Client: The target is a C_GCAxxG_C_C family protein from Anaerosporomusa subterranea: MERKDMATEVFGRGLTCSQAVAVAFAEHYGIDPDTILKLSRGFGGGMGGMGGQCGAVSGAYMVIGMGYDPTDPVAKGKVYEKVQEFTRKFRERHSELNCNVLLGCDISSAEGKALMKEKNLRETHCACFVKDSVDIAEEVLGLRS

The starting antibody Fv, numbered sequentially along each chain (HC and LC), is: VH: EVQLVQSGAEVKKPGESLKISCKGSGYDFTDGWIHWVRQAPGQRLEWMGSIGPYNGKKAYNQKFKDRFVFSLDTSVSTAYLQISSLKAEDTAVYYCARSRLFAMDYWGQGTTVTVSS VL: DIQMTQSPSSVSASVGDRVTITCSASQGGLFGVNWYQQKPGKAPKLLIYHTTRLQSGVPSRFSGSGSGTDFTLTISSLQPEDFATYYCQYSLSLPRTFGGGTKLEIK

In silico complex, binder last:
């Protein structure tokens, strides 16, 4: 099983895209997975269900930070560089970062929620963003095996 | 192929020390935690703790926080278990296992330790 | 700490039988349990991970199920090589506690 497939499994169990991406790296960095799940949950649904930045992208940003010293000023610059590299690669694949734009509907609205169910956008789109975010994060962090 | 190869059987007297090695091959040693598992004769598997080759973080089962020390040398892809002040009750088979994606998917062959006077 | 209760402690069955082994965790977790097979004198071998997923090379007669705190390993048609002790293990957080084991004997 690859890390991206485990993240898709987490997402398929009903957890948020941000939780799925972030928890997939918790073991590698030695971080309590329950803590990661708590910290990442609010970024689901484009931040609290508001349809903003894709939770898979936000989850990947959390992952990028996990491997660096939290108080070293030099590490801040390295984290930002990796975030920018991740973001460029994600845009190459999907063009956008915004959940509503990626899905083509306002996911906070009744109409958008109905459309998501009707077209199964969670499985046909969001699962792909989760899988790709893990894949790109592994590439950016040099975790390919 | 992924392999974990452990050092050979040991026969020791109470009060002595030993160090078990666990050499990994066939994978990126820095991606996967090494767990130590004890099995006394006729007993269940007992999780002792783990060490993360990426950053050297350690976690111990409370029962094994004393006398048991995990270490690793990533330059030779090897994890170590050191046991000091050996007791007869330390007689067991000691396994190392790789944990990746929250599962211990590959195991060493085990190291039999006998502690007797 | 996580406690794992596994039952039965032993079972005797015939080739071709369906065998079910259960495991109860003191608290739930995202991935539930992993299942391992251990033959006498050998290291444990991963069978099932994340409650339901079959490890590569494991025969399809093995399956896992469960949710919350209650989990089951099933062997749908017992084979002679399935004689072993089976362990469940908590999979998400530390400690990665093992169940007490179930010894499966072939009649």
């Amino acid at each position: 099983m690859e890390r991206k497939d485990m993240a898709t499994e987490v997402f398929g169990r009903g957890l948020t895209c941000s939780q799925a991406v972030a928890v997939a790296f918790a073991e590698h960095y030695g971080i309590d997975p329950d803590t990661i799940l708590k910290l990442s949950r609010g970024f689901g649904g484009g931040m609290g269900g508001m349809g903003g930045q894709c939770g898979a992208v936000s989850g990947a940003y959390m992952v990028i930070g996990m491997g660096y010293d939290p108080t070293d000023p030099v590490a801040k610059g390295k984290v930002y560089e990796k975030v920018q590299e991740f973001t460029r690669k994600f845009r190459e694949r999907h063009s956008e970062l915004n959940c509503n734009v990626l899905l083509g509907c306002d996911i906070s609205s009744a109409e958008g929620k109905a459309l998501m169910k009707e077209k199964n956008l969670r499985e046909t789109h969001c699962a792909c963003f989760v899988k790709d975010s893990v894949d790109i994060a592994e590439e950016v962090l040099g975790l390919r095996s | 192929e992924v392999q974990l190869v452990q050092s050979g059987a040991e026969v020791k007297k109470p009060g002595e020390s030993l160090k078990i090695s666990c050499k990994g091959s066939g994978y990126d040693f820095t991606d996967g935690w090494i767990h130590w598992v004890r099995q006394a004769p006729g007993q269940r598997l007992e999780w002792m703790g783990s060490i993360g080759p990426y950053n050297g973080k350690k976690a111990y089962n409370q029962k094994f926080k004393d006398r048991f020390v995990f270490s690793l040398d990533t330059s030779v892809s090897t994890a170590y278990l050191q046991i000091s002040s050996l007791k007869a009750e330390d007689t067991a088979v000691y396994y190392c296992a790789r944990s990746r994606l929250f599962a211990m998917d590959y195991w060493g062959q085990g190291t039999t330790v006998t502690v007797s006077s | 700490d996580i406690q794992m209760t596994q039952s039965p402690s032993s079972v005797s069955a015939s080739v071709g039988d369906r065998v079910t082994i259960t495991c109860s965790a003191s608290q739930g977790g995202l991935f539930g349990v992993n299942w391992y097979q251990q033959k006498p004198g050998k290291a444990p071998k991963l069978l099932i991970y994340h409650t339901t997923r079959l490890q590569s090379g494991v025969p399809s007669r093995f399956s896992g199920s469960g949710s919350g705190t209650d989990f089951t390993l099933t062997i749908s048609s017992l084979q002679p090589e399935d004689f072993a002790t089976y362990y469940c293990q908590y999979s998400l957080s530390l400690p990665r506690t093992f169940g007490g084991g179930t010894k499966l004997e072939i009649k």

Consultant: Every structure and change in binding discussed here comes from a computational model, with nothing measured.

Client: What does LC Tyr49Arg do?

Consultant: This framework tyrosine rests against target Met1. Replacing it is predicted to be helpful, and the mutant becomes the template, on which further substitutions are made. Arginine still lies against Met1, while LC Phe31 and LC His50 stop packing on target Glu9. The contacts don't explain the gain, though a positive charge may suit this acidic neighborhood.

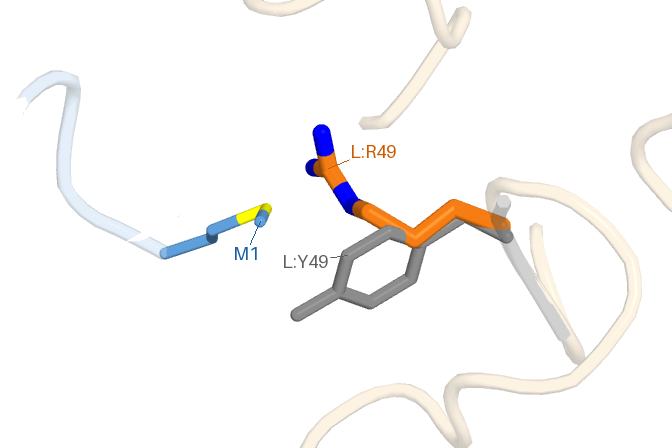
LC Tyr49Arg beside target Met1, with the old side chain gray, the new one orange and target residues blue. In every panel, a dashed line is a polar contact in that particular model; the text follows the consensus of the predictions, so the two can differ.

Client: And HC Phe102Ile, in CDR-H3?

Consultant: The phenylalanine packs against target Met6, Glu27 and Pro33, and its backbone hydrogen-bonds to Glu27. The mutant is a poorer predicted binder, so the template stands. Isoleucine keeps the hydrogen bond but packs only against Pro33. Its branched shape probably fits this spot less well than a flat ring.

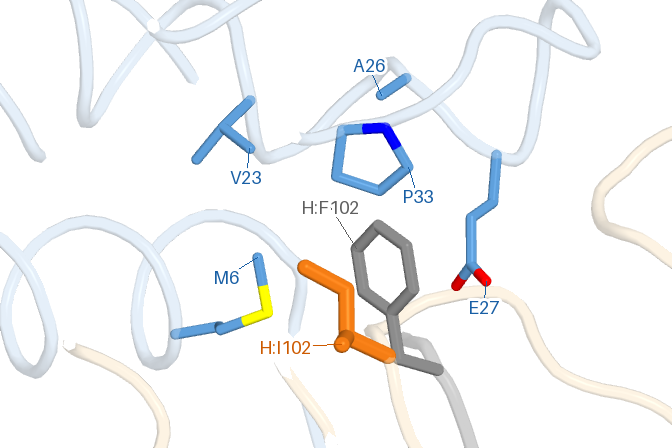
HC Phe102Ile with target Met6, Glu27 and Pro33.

Client: How does HC Tyr54Arg fare?

Consultant: In CDR-H2, the tyrosine lies against target His28, Tyr29 and Gly67 and hydrogen-bonds to the Gly67 backbone. By the score, arginine is inferior, and it is dropped. It stays against His28 and Tyr29 and hydrogen-bonds to His28, but loses Gly67. A long, positively charged side chain may be unwelcome here.

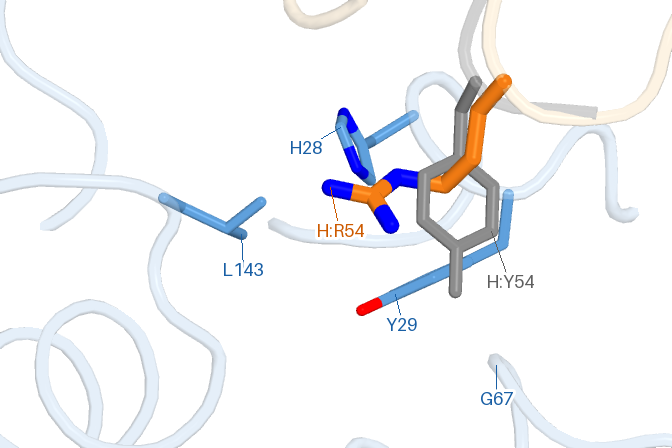
HC Tyr54Arg with target His28, Tyr29 and Gly67.

Client: What about LC Leu92Phe?

Consultant: This CDR-L3 leucine touches only target Pro33. The mutant is a better predicted binder and takes over as the template, carrying LC Arg49 along. Phenylalanine keeps Pro33 and reaches target Asp34 and Leu37 as well, so the gain likely comes from the ring covering more of the surface.

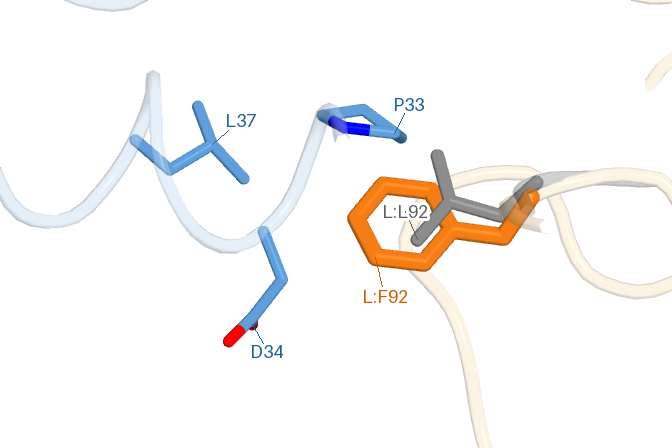
LC Leu92Phe with target Pro33, Asp34 and Leu37.

Client: Suppose that position changes again, with LC Phe92Pro?

Consultant: That replaces the ring spanning target Pro33, Asp34 and Leu37. The substitution is predicted to be harmful, and phenylalanine stays. Proline touches only Pro33, and neighboring LC Ser93 loses its own contact there. It is probably too short to cover the patch, and may also constrain the loop.

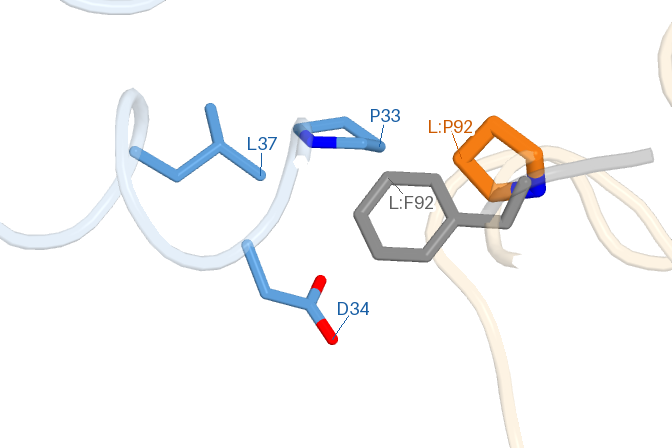
LC Phe92Pro with target Pro33, Asp34 and Leu37.

Client: What happens with HC Arg100Tyr?

Consultant: This CDR-H3 arginine forms a salt bridge with target Glu138 but also sits near the positive charge of target Arg3. Tyrosine is predicted to be harmless, with no real gain, so the template is unchanged. It only grazes target Met1, Arg3 and Glu27. Losing an attraction and a repulsion together may roughly cancel.

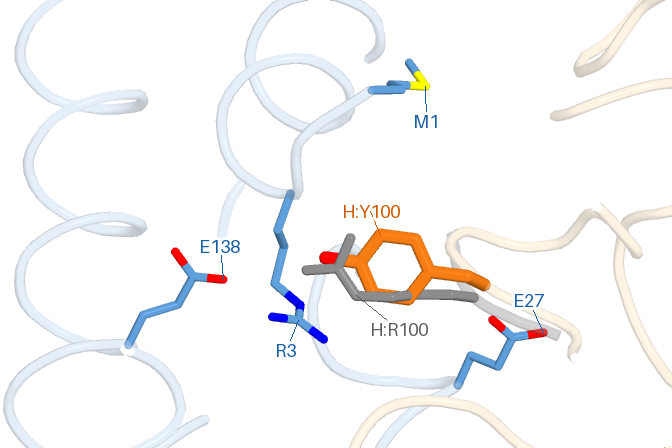
HC Arg100Tyr with target Met1, Arg3, Glu27 and Glu138.

Client: And LC Phe31Arg, in CDR-L1?

Consultant: The ring sits against target Met6 and Val10, both nonpolar. This mutant is a far poorer predicted binder and is discarded. Arginine leaves those residues for a salt bridge with target Asp34. LC Phe92 picks up Met6 and Val10, while HC Asp31 and HC Trp33 lose contacts with target His28. The charge seems to unsettle the wider interface, at a cost the salt bridge cannot repay.

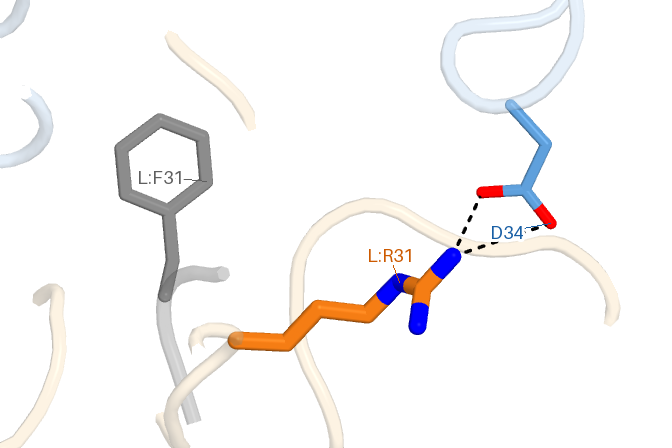
LC Phe31Arg with target Asp34, the old binder overlaid on the new pose.

Client: What does HC Tyr54Asn do?

Consultant: The template's tyrosine packs against target His28, Tyr29 and Gly67. The mutant is about level by the score and is not adopted. Asparagine merely brushes His28, so the ring's packing appears dispensable. That suggests arginine's penalty here comes from its own charge or length.

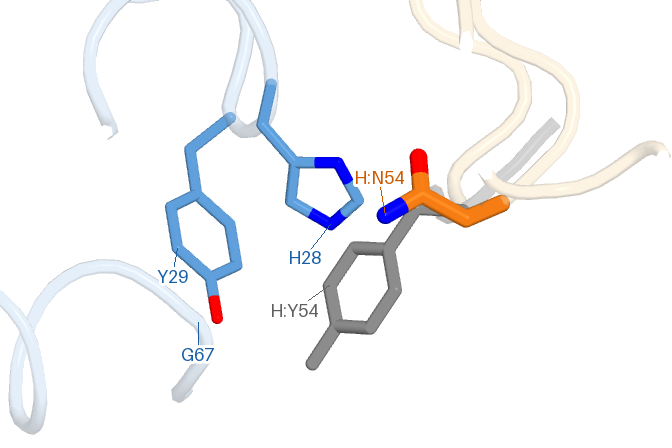
HC Tyr54Asn with target His28, Tyr29 and Gly67.

Client: How about HC Ser99Tyr?

Consultant: This small CDR-H3 residue hydrogen-bonds to target Glu27. Tyrosine is predicted to be harmful, so serine remains. The new side chain hardly meets Glu27, the HC Phe102 backbone loses its bond to that glutamate, and HC Asp31 parts from target His28. A bulky ring probably disrupts the close polar fit around Glu27.

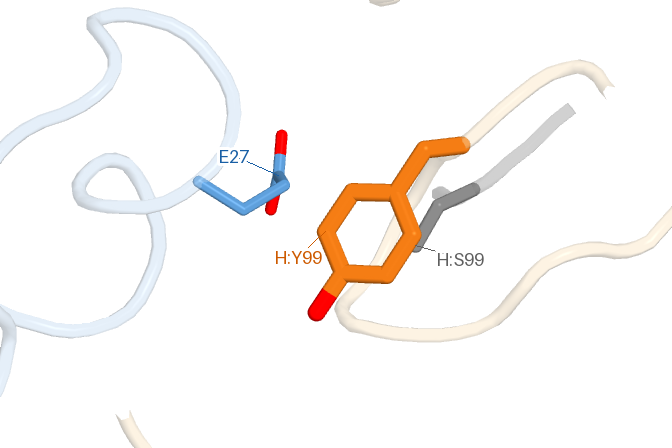
HC Ser99Tyr with target Glu27.

Client: And HC Arg100Phe?

Consultant: Again the arginine starts out paired with target Glu138 and close to target Arg3. The mutant is an equivalent predicted binder, and the template holds. Like tyrosine, phenylalanine makes only glancing contact with target Met1, Arg3 and Glu27. Neither ring seems to find a surface to settle on.

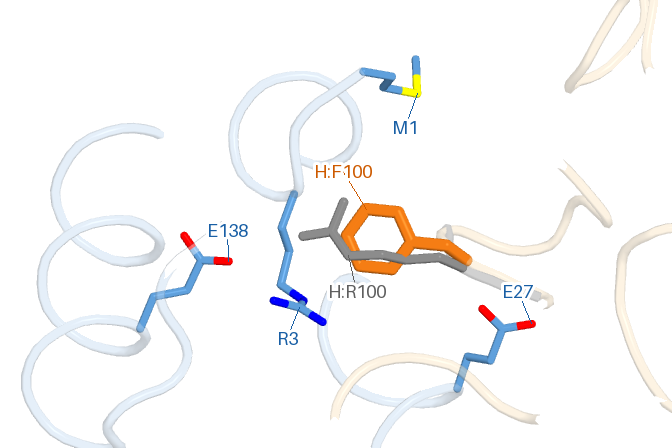
HC Arg100Phe with target Met1, Arg3, Glu27 and Glu138.

Client: What comes of HC Phe102Pro?

Consultant: Here the ring lies against target Met6, Glu27 and Pro33, with the backbone bonded to Glu27. Proline is far inferior by the score and is set aside. Only the Met6 contact survives, and HC Leu101 loses its backbone bond to Glu27 too. Proline has no backbone NH to donate and restricts the loop's shape, which likely compounds the lost packing.

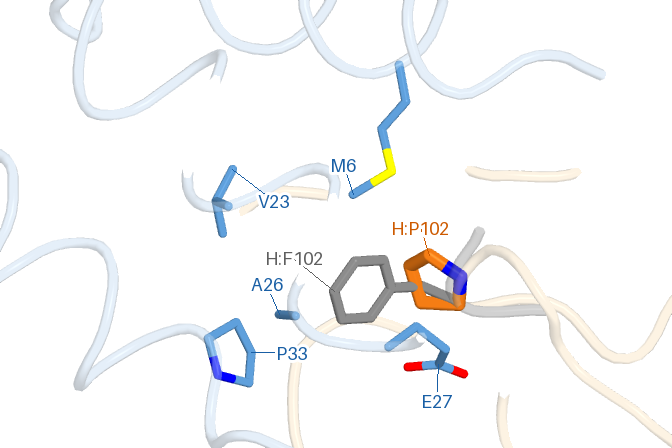
HC Phe102Pro with target Met6, Glu27 and Pro33.

Client: And HC Phe102Leu?

Consultant: It replaces the same ring, between target Met6, Glu27 and Pro33. The mutant is a poorer predicted binder, so phenylalanine is retained. Leucine keeps all those contacts and the backbone bond, but HC Asp31 loses its hold on target Arg3 and His28. The local contacts don't account for the decline; a nonplanar side chain may subtly shift how the antibody sits.

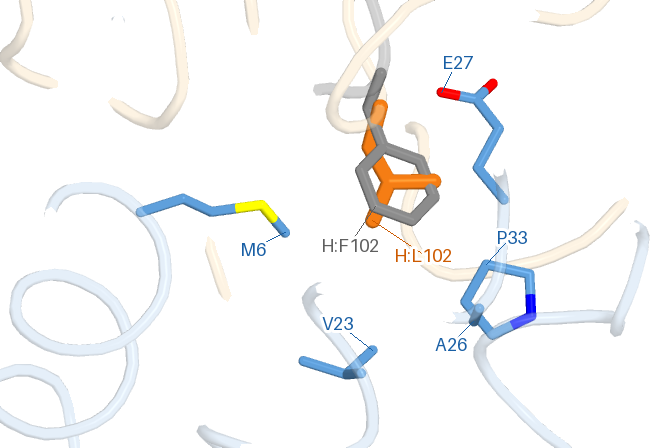
HC Phe102Leu with target Met6, Glu27 and Pro33.

Client: What about LC His50Asn, in CDR-L2?

Consultant: Histidine packs against target Met1 and Met6 and hydrogen-bonds to target Glu9. The substitution is predicted to be harmless but brings no advance, and histidine stays. Asparagine gives up both methionines while keeping the Glu9 bond, which suggests that the packing contributes little.

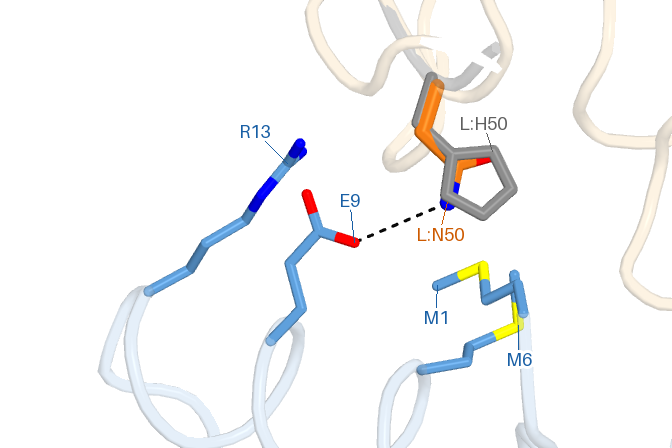
LC His50Asn with target Met1, Met6, Glu9 and Arg13.

Client: How does HC Phe102His compare?

Consultant: Phenylalanine's partners are still target Met6, Glu27 and Pro33. By the score, the mutant roughly ties with the template, which is kept. Histidine preserves that packing and the backbone bond to Glu27. Since it holds up where leucine and isoleucine fall short, a flat aromatic ring seems to matter more than hydrophobicity.

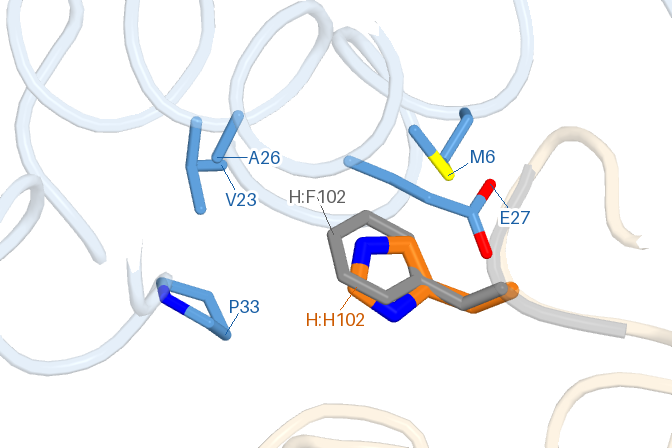
HC Phe102His with target Met6, Glu27 and Pro33.

Client: And next door, HC Leu101Phe?

Consultant: The leucine nestles against target Met1, Glu2, Arg3 and Met6, and its backbone bonds to target Glu27. Phenylalanine is predicted to be harmful and is not carried forward. It makes the same contacts, though HC Trp33 loses a hydrogen bond to the target His28 backbone. The cause is unclear, but the larger ring may crowd a site that leucine already fills.

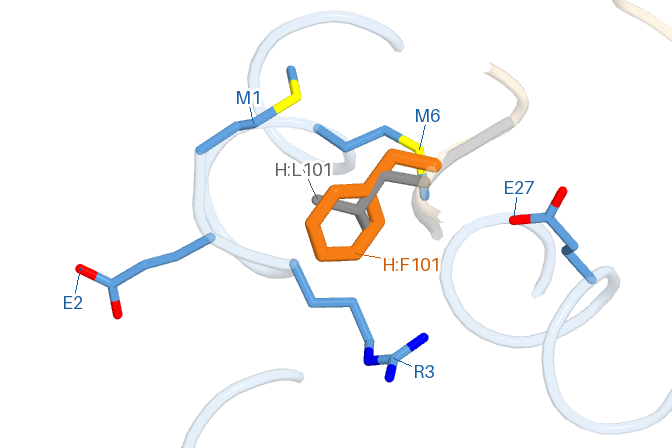
HC Leu101Phe with target Met1, Glu2, Arg3, Met6 and Glu27.

Client: What does HC Asp31Tyr do?

Consultant: This CDR-H1 aspartate forms a salt bridge with target Arg3 and both packs against and hydrogen-bonds to target His28, but lies near negatively charged target Glu138. The mutant is a comparable predicted binder, leaving the template in place. Tyrosine turns to the target's C-terminal end, bonding to the Gly142 and Arg144 backbones and resting on Leu143 and Arg144. One set of contacts apparently substitutes for the other.

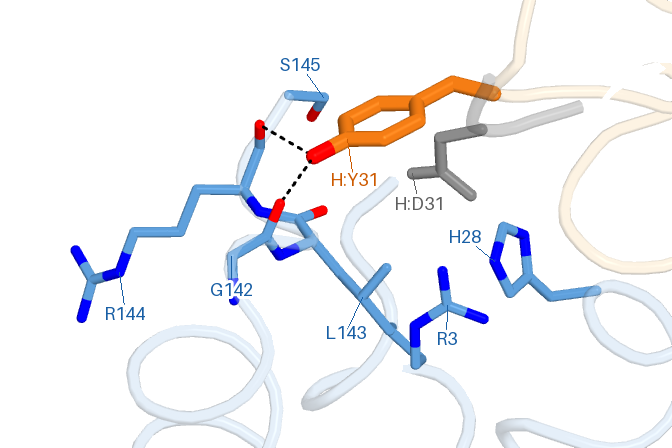
HC Asp31Tyr with target Arg3, His28, Gly142, Leu143 and Arg144.

Client: And LC Phe92Tyr?

Consultant: Phenylalanine covers target Pro33, Asp34 and Leu37. Adding the hydroxyl is predicted to be harmless, without enough benefit to displace the template. Tyrosine keeps Pro33 and Asp34 and hydrogen-bonds to the Asp34 side chain and backbone, but loses Leu37. The polar gain plausibly offsets the nonpolar loss.

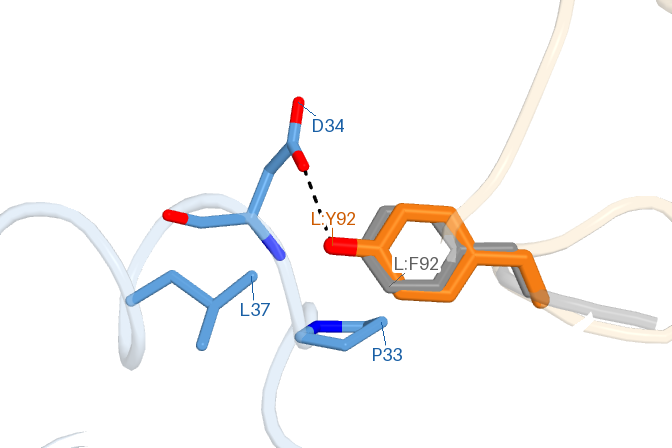
LC Phe92Tyr with target Pro33, Asp34 and Leu37.

Client: Which design comes out best overall?

Consultant: The one with LC Tyr49Arg/Leu92Phe. It is a better predicted binder than the starting antibody, and its modelled interface is moderately confident.

Its sequence is: VH: EVQLVQSGAEVKKPGESLKISCKGSGYDFTDGWIHWVRQAPGQRLEWMGSIGPYNGKKAYNQKFKDRFVFSLDTSVSTAYLQISSLKAEDTAVYYCARSRLFAMDYWGQGTTVTVSS VL: DIQMTQSPSSVSASVGDRVTITCSASQGGLFGVNWYQQKPGKAPKLLIRHTTRLQSGVPSRFSGSGSGTDFTLTISSLQPEDFATYYCQYSFSLPRTFGGGTKLEIK

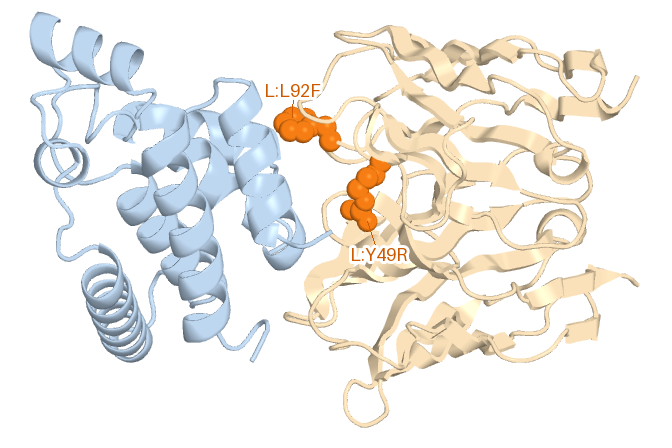
The final complex, with the target pale blue, the binder pale orange and the LC Tyr49Arg/Leu92Phe side chains as orange spheres.

Client: So what does this target want from a binder?

Consultant: The predictions favor a close polar fit around target Glu27, flanked by rings. That glutamate is held by HC Ser99, the backbones of HC Leu101 and HC Phe102, and a salt bridge from LC Arg96, which is untested. They favor a small hydrogen-bonding residue at HC 99, leucine at HC 101, and a flat ring, phenylalanine or histidine, at HC 102. On the other chain, they favor phenylalanine at LC 31 against target Met6 and Val10, phenylalanine or tyrosine at LC 92 over target Pro33 and Asp34, and arginine over tyrosine at LC 49.

HC 31, HC 100 and LC 50 tolerate the alternatives tried, and HC 54 accepts asparagine. The predictions argue against arginine at HC 54, bulky rings at HC 99 or HC 101, leucine or isoleucine at HC 102, and proline at LC 92. They weigh most heavily against arginine at LC 31 and proline at HC 102.